Client: The target is ribonuclease P protein subunit p14: MERIPASPATYERIVYKNPSEHHYLKVRLEFQERGIELTAAQFKQLVILALKDLFGEVGAALTLDVLTYEERTLSAILRICSSGLVKLWSSLTLLGSYQGKKCAFRVMQVSPFLLALSGNSRELVLD

The starting minibinder is: SSGDSPADAEVDAAIARLARLLGVSPERVRRRAERAARERGSMPWFERFVEEQPIDSDADVPKLIALFLAAGPERKARLLRRIRQVVRANQ

Consultant: Every structure and binding outcome here is a computer model's prediction, not a measurement.

Client: The first trial is A36L, in binder helix 2, where the alanine rests against target L94. What happens?

Consultant: The swap is predicted to improve binding greatly, and this variant becomes the current lead. The leucine only grazes target T93, L94, L95 and G96, but the binder shifts, and its R32 and R40 gain hydrogen bonds to the target backbone at D53 and G96, respectively. The benefit probably comes more from this new seating than from the leucine's own contacts.

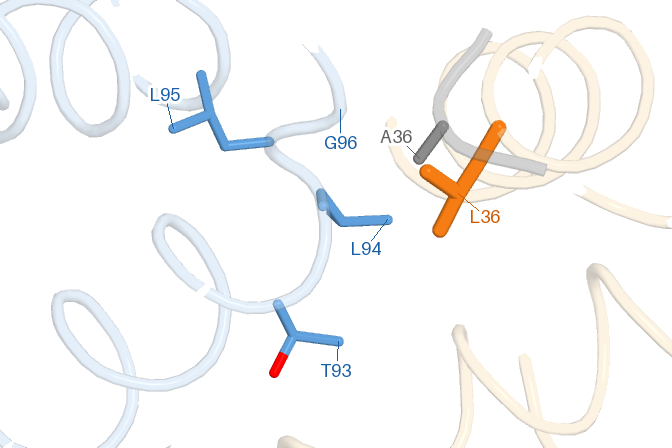
A36L beside target T93, L94, L95 and G96, with the old side chain gray, the new one orange and target residues blue. These views use one predicted model apiece and draw its polar contacts as dashes; only those that persist from model to model count as bonds in the text.

Client: What about Q53I? This binder loop glutamine lightly touches target R106 and V107.

Consultant: Predicted binding is sharply reduced. The isoleucine settles against target W89, the pose moves, and binder R28, R32 and R40 lose hydrogen bonds to the target backbone, though R32 finds another. The new hydrophobic contact may draw the binder into a poorer position.

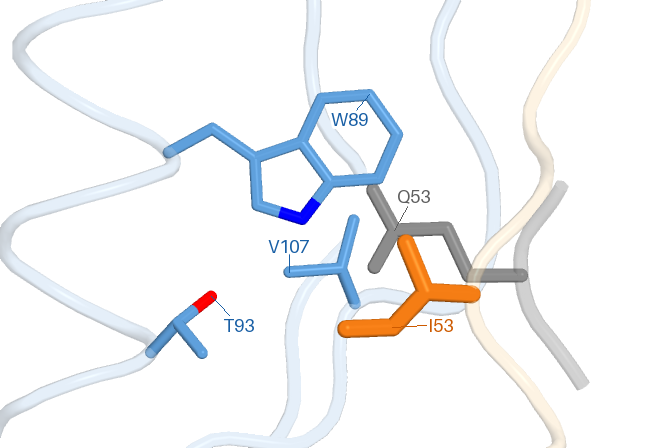
Q53I with target W89, T93 and V107, the old binder overlaid on the new pose.

Client: Binder F49, in helix 3, lies across target strand residues E30, A104, F105 and R106. How does F49M fare?

Consultant: Predicted binding is essentially unchanged, and the current lead keeps phenylalanine. Methionine still covers target A104 and R106, and its backbone hydrogen-bonds to R106. A flexible hydrophobic chain seems able to stand in for the ring.

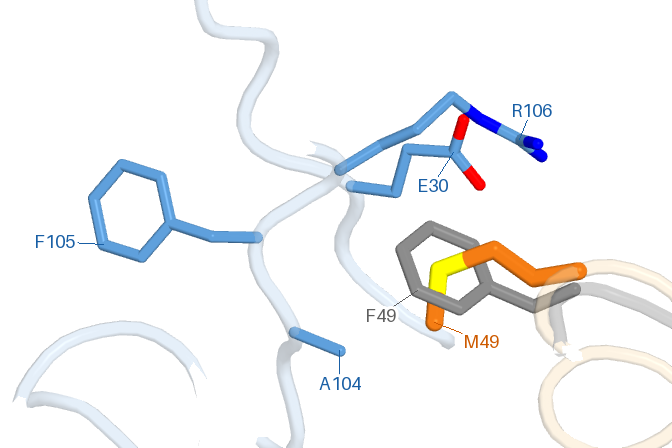
F49M with target E30, A104, F105 and R106.

Client: And K63M, in binder helix 4? The lysine leans on target T93 and hydrogen-bonds to the backbone of target F105.

Consultant: That is expected to reduce affinity. Methionine meets target W89 instead, and the binder shifts. Its side chain has no amino group to donate a hydrogen bond, so a polar anchor on the target strand is probably what is missed.

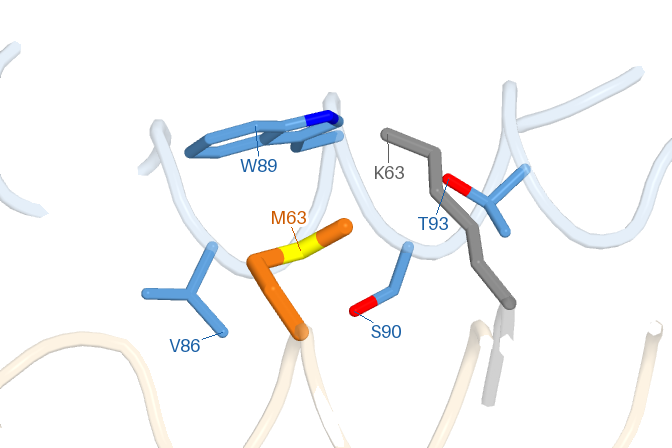
K63M with target V86, W89, S90 and T93, the old binder overlaid on the new pose.

Client: In binder helix 1, L21 just brushes target V86. What does L21F do?

Consultant: It is predicted to impair binding severely. The ring makes fuller contact with V86, but binder S57 leaves target W89 and binder R40 loses its bond to target G96. Extra bulk here may disturb the fit elsewhere.

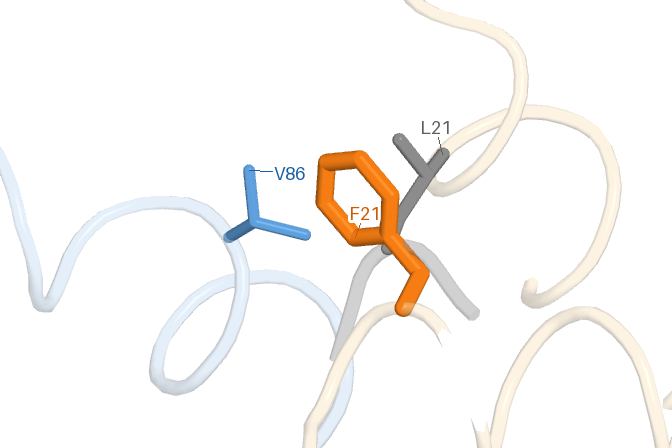
L21F with target V86.

Client: Binder E52, in helix 3, forms a salt bridge with target R106. What comes of E52V?

Consultant: The swap is expected to reduce affinity greatly. Valine has no lasting contact with the target, and binder R40 also lets go of target G96 and K102. A short, uncharged side chain cannot pair with the arginine, so the missing salt bridge is the likeliest cause.

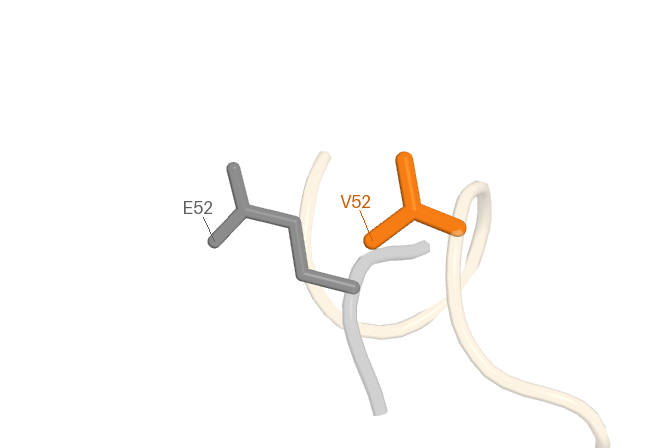
E52V, with the old binder overlaid on the new pose.

Client: L18F is in binder helix 1, where the leucine has only a glancing contact with target S90. What is the result?

Consultant: Expected affinity drops steeply. Phenylalanine presses against S90, while binder L22, A59 and D60 lose interactions with target K87, S90 and W89, respectively. The ring may act as a wedge, lifting its neighbours off the target helix.

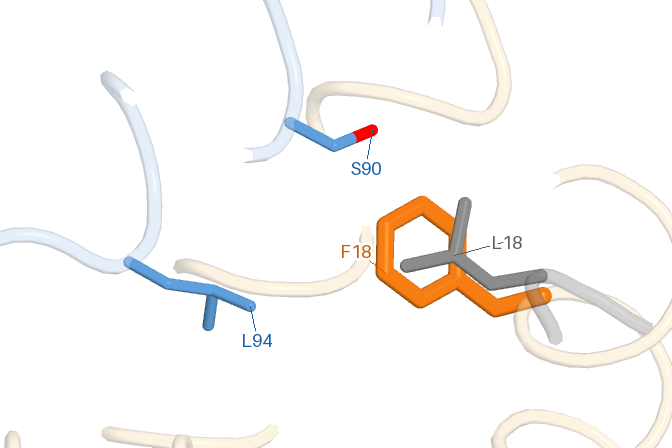
L18F with target S90 and L94.

Client: How about S57G? This binder loop serine sits against target W89.

Consultant: Predicted binding is greatly reduced. Glycine keeps no stable contact with the target, and the binder moves, giving up hydrogen bonds to the target backbone at D53, L54 and G96. Both the lost contact and a floppier loop could contribute.

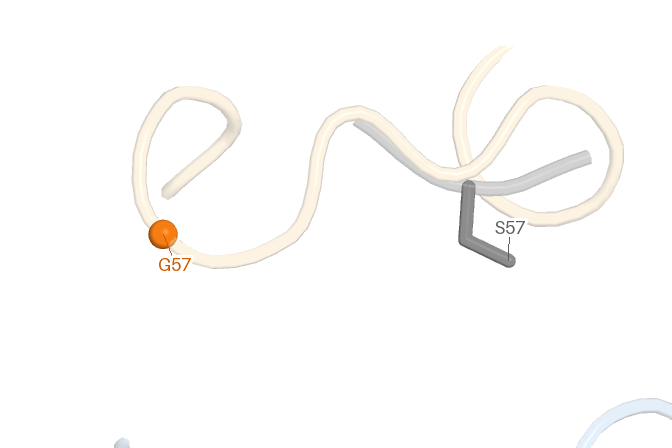
S57G, with the old binder overlaid on the new pose.

Client: Back at binder F49, whose ring spans target E30, A104, F105 and R106, what does F49D do?

Consultant: It is predicted to impair binding heavily. Aspartate forms a salt bridge with target R106, but the broad contact with the strands is gone. One added charge pair apparently cannot repay the loss of that nonpolar cover, part of which methionine preserves.

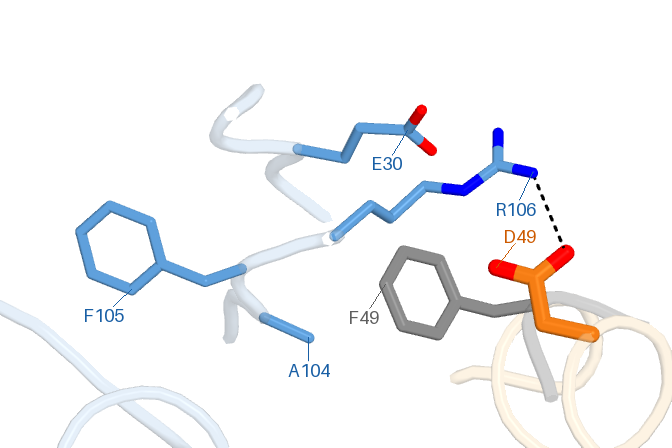
F49D with target E30, A104, F105 and R106.

Client: And F49W, replacing the same phenylalanine on those strand residues?

Consultant: Here too, predicted binding is much reduced. Tryptophan rests only on target R106, and binder R40 loses its hold on target G96 and K102. The double ring is probably too large to lie where phenylalanine or methionine does, so this position seems to need the right size as well as hydrophobicity.

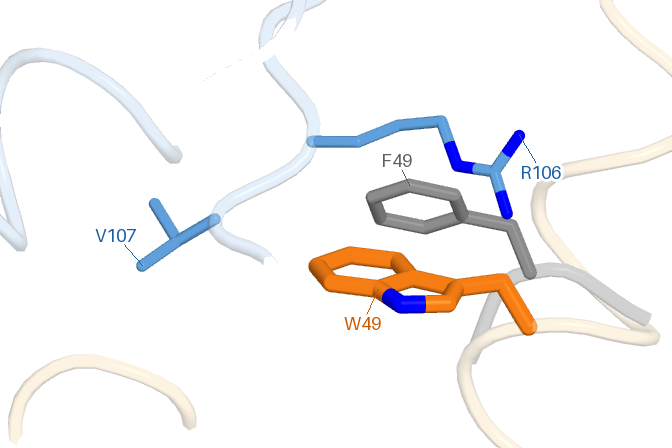
F49W with target R106 and V107, the old binder overlaid on the new pose.

Client: Binder R28, in helix 2, hydrogen-bonds to the backbone of target L54. How does R28K turn out?

Consultant: It is expected to reduce affinity substantially. Lysine keeps both the charge and the hydrogen bond, and also nestles against L54, so the local contacts do not explain the result. Farther along the helix, binder R40 detaches from target G96 and K102, which may be where the cost lies.

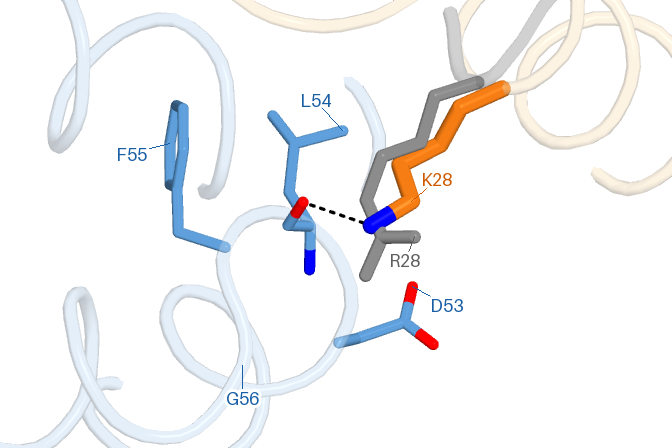
R28K with target D53, L54, F55 and G56.

Client: What about F46L, in binder helix 3? The phenylalanine makes only faint contact with target A104.

Consultant: The swap is predicted to impair binding severely. The variant has no reliably predicted position on the target, so there are no new contacts to interpret. The ring might support the binder's own structure, but that is a guess.

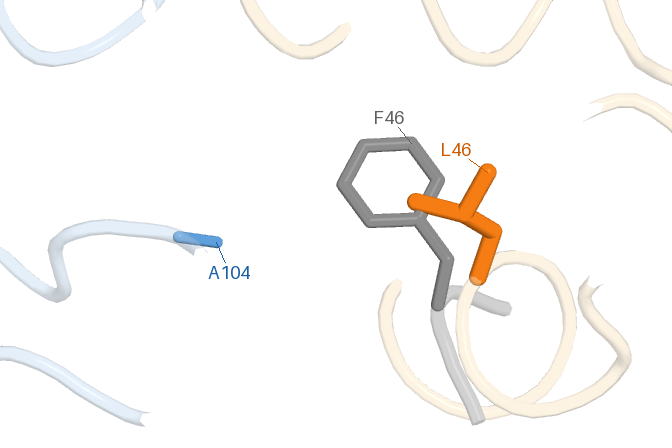
F46L with target A104, the variant overlaid on the earlier design's pose.

Client: F46G replaces that same ring at the edge of target A104. What happens then?

Consultant: Predicted binding is reduced against the current lead, though less drastically than with leucine. Glycine makes no persistent contact, and the binder shifts, its R32 and R40 losing their bonds to the target backbone at D53 and G96. Both swaps suggest that phenylalanine helps hold the pose, but the contacts do not show why leucine fares worse than no side chain at all.

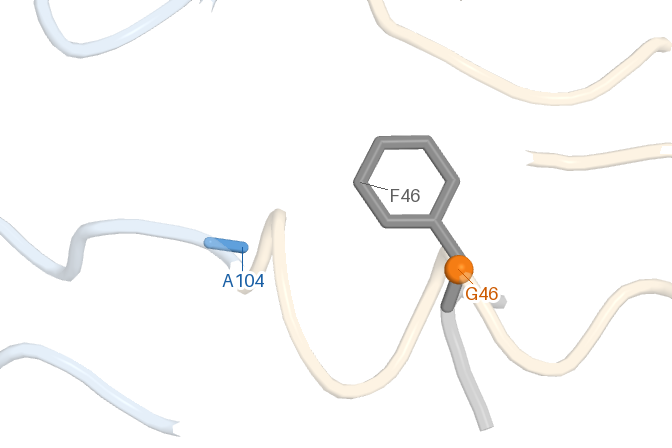
F46G with target A104.

Client: Binder L22, in helix 1, sits among target helix residues F55, V86, K87 and S90. How does L22I fare?

Consultant: Expected affinity stays about the same, and the current lead keeps leucine. Isoleucine touches the same target residues. This patch seems to accept either branching pattern in a hydrophobic side chain of that size.

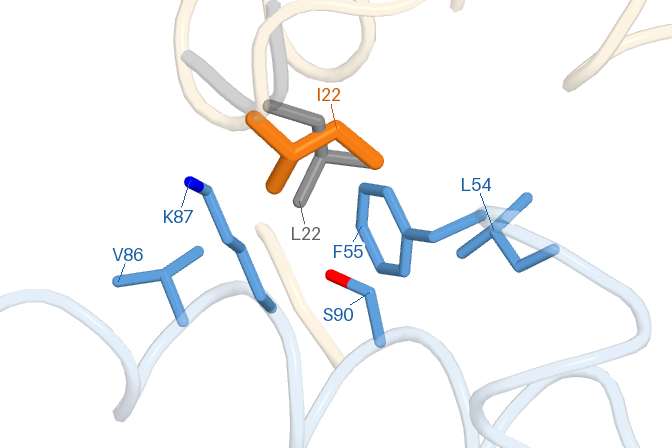
L22I with target L54, F55, V86, K87 and S90.

Client: Returning to binder E52 and its salt bridge with target R106, what does E52Y do?

Consultant: Predicted binding is sharply reduced. Tyrosine finds no stable partner on the target, and binder R40 again comes away from target G96 and K102. Since neither a small aliphatic side chain nor a large aromatic one substitutes, the negative charge is probably what matters.

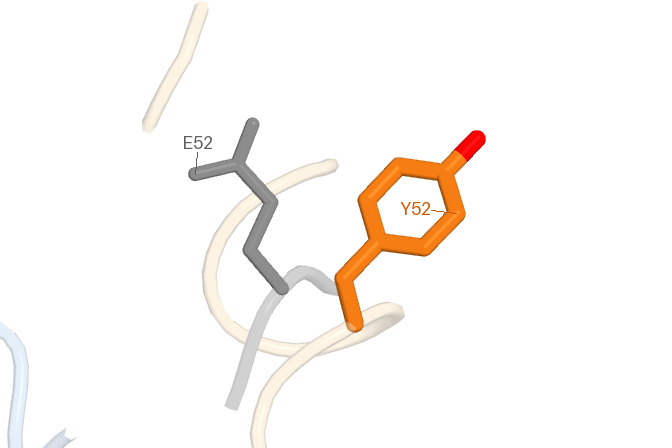
E52Y, with the old binder overlaid on the new pose.

Client: In binder helix 4, D60 lies against target W89 and hydrogen-bonds to both it and target T93. What is the outcome of D60V?

Consultant: It is expected to reduce affinity by a wide margin. Valine holds no regular contact with the target, the pose changes, and binder L22 parts from target V86, K87 and S90. The aspartate's hydrogen bonds, which valine's side chain cannot make, probably keep the binder aligned on this target helix.

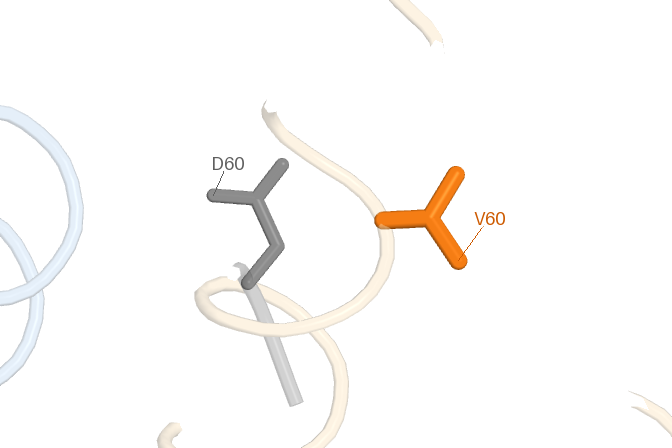
D60V, with the old binder overlaid on the new pose.

Client: Binder R40, in helix 2, hydrogen-bonds to the backbone of target G96 and lies against target loop residues G96 and K102. What about R40N?

Consultant: The swap is predicted to improve binding, and it joins A36L in the current lead. Asparagine keeps the bond to G96, while binder E39 gains a contact with target G96 and a hydrogen bond to target S97. Arginine puts a positive charge close to that of target K102, so a shorter, neutral side chain probably relieves repulsion while preserving the useful bond.

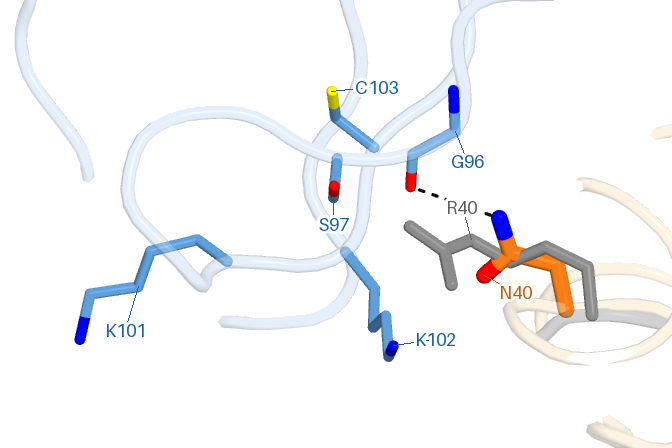
R40N with target G96, S97, K101, K102 and C103.

Client: On this new lead, binder R28 still hydrogen-bonds to the backbone of target L54. How does R28K fare here?

Consultant: Predicted binding is about unchanged, and the current lead keeps arginine. Lysine again retains the bond and rests against L54, but this time no contacts are lost elsewhere. The two backgrounds differ only at binder position 40, which suggests that the earlier penalty depends on having arginine there.

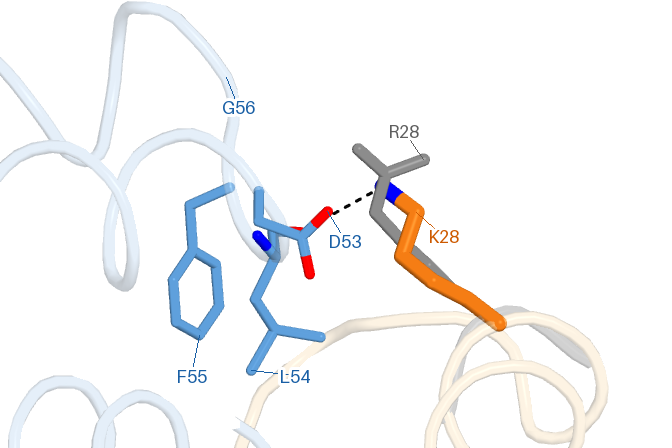
R28K with target D53, L54, F55 and G56.

Client: And L22E? The binder leucine is still surrounded by target F55, V86, K87 and S90.

Consultant: That is predicted to impair binding greatly. Glutamate makes a hydrogen bond to target S90 but gives up the leucine's packing, and binder R32 and E39 lose hydrogen bonds to target D53 and S97, respectively. A charged group probably suits this largely nonpolar patch poorly, in keeping with the tolerance for isoleucine.

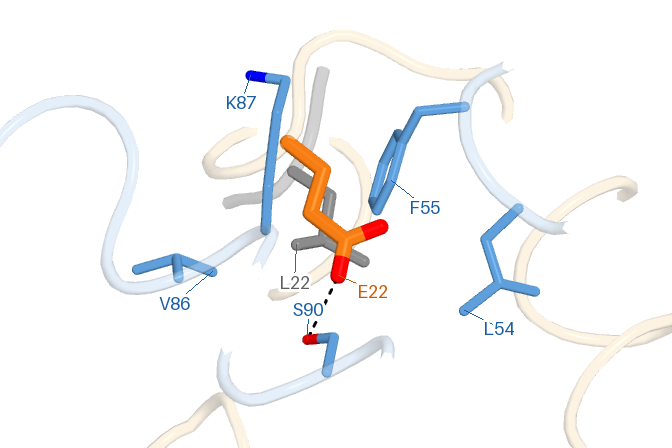
L22E with target L54, F55, V86, K87 and S90.

Client: Which design ranks best overall?

Consultant: The one carrying A36L and R40N. Its interface is modelled with confidence, and its predicted binding is greatly improved over the start.

Its sequence is: SSGDSPADAEVDAAIARLARLLGVSPERVRRRAERLARENGSMPWFERFVEEQPIDSDADVPKLIALFLAAGPERKARLLRRIRQVVRANQ

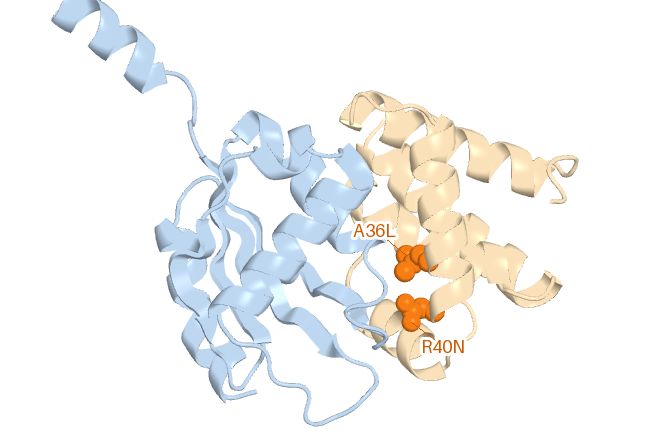
The whole final complex, with the target pale blue, the binder pale orange and the side chains from A36L and R40N as orange spheres.

Client: What does this target want from a binder?

Consultant: The predictions favor two hydrophobic anchors of suitable size. One is leucine or isoleucine at binder position 22, against target F55, V86, K87 and S90. The other is phenylalanine or methionine at binder position 49, over the target strand at A104 and R106.

Around these they favor specific polar partners: binder E52 for the charge of target R106, binder D60 for target W89 and T93, and binder K63 for the backbone of target F105. In binder helix 2, they prefer leucine at 36, which seems to set the pose, and neutral asparagine at 40, near target K102. Arginine is the safer choice at binder position 28, with lysine tolerated alongside N40. Binder F46, Q53 and S57 are best kept despite their modest contacts.

They disfavor phenylalanine at binder positions 18 and 21, tryptophan at 49, a negative charge at either hydrophobic anchor, and hydrophobic replacements for the polar residues at 52, 53, 60 and 63.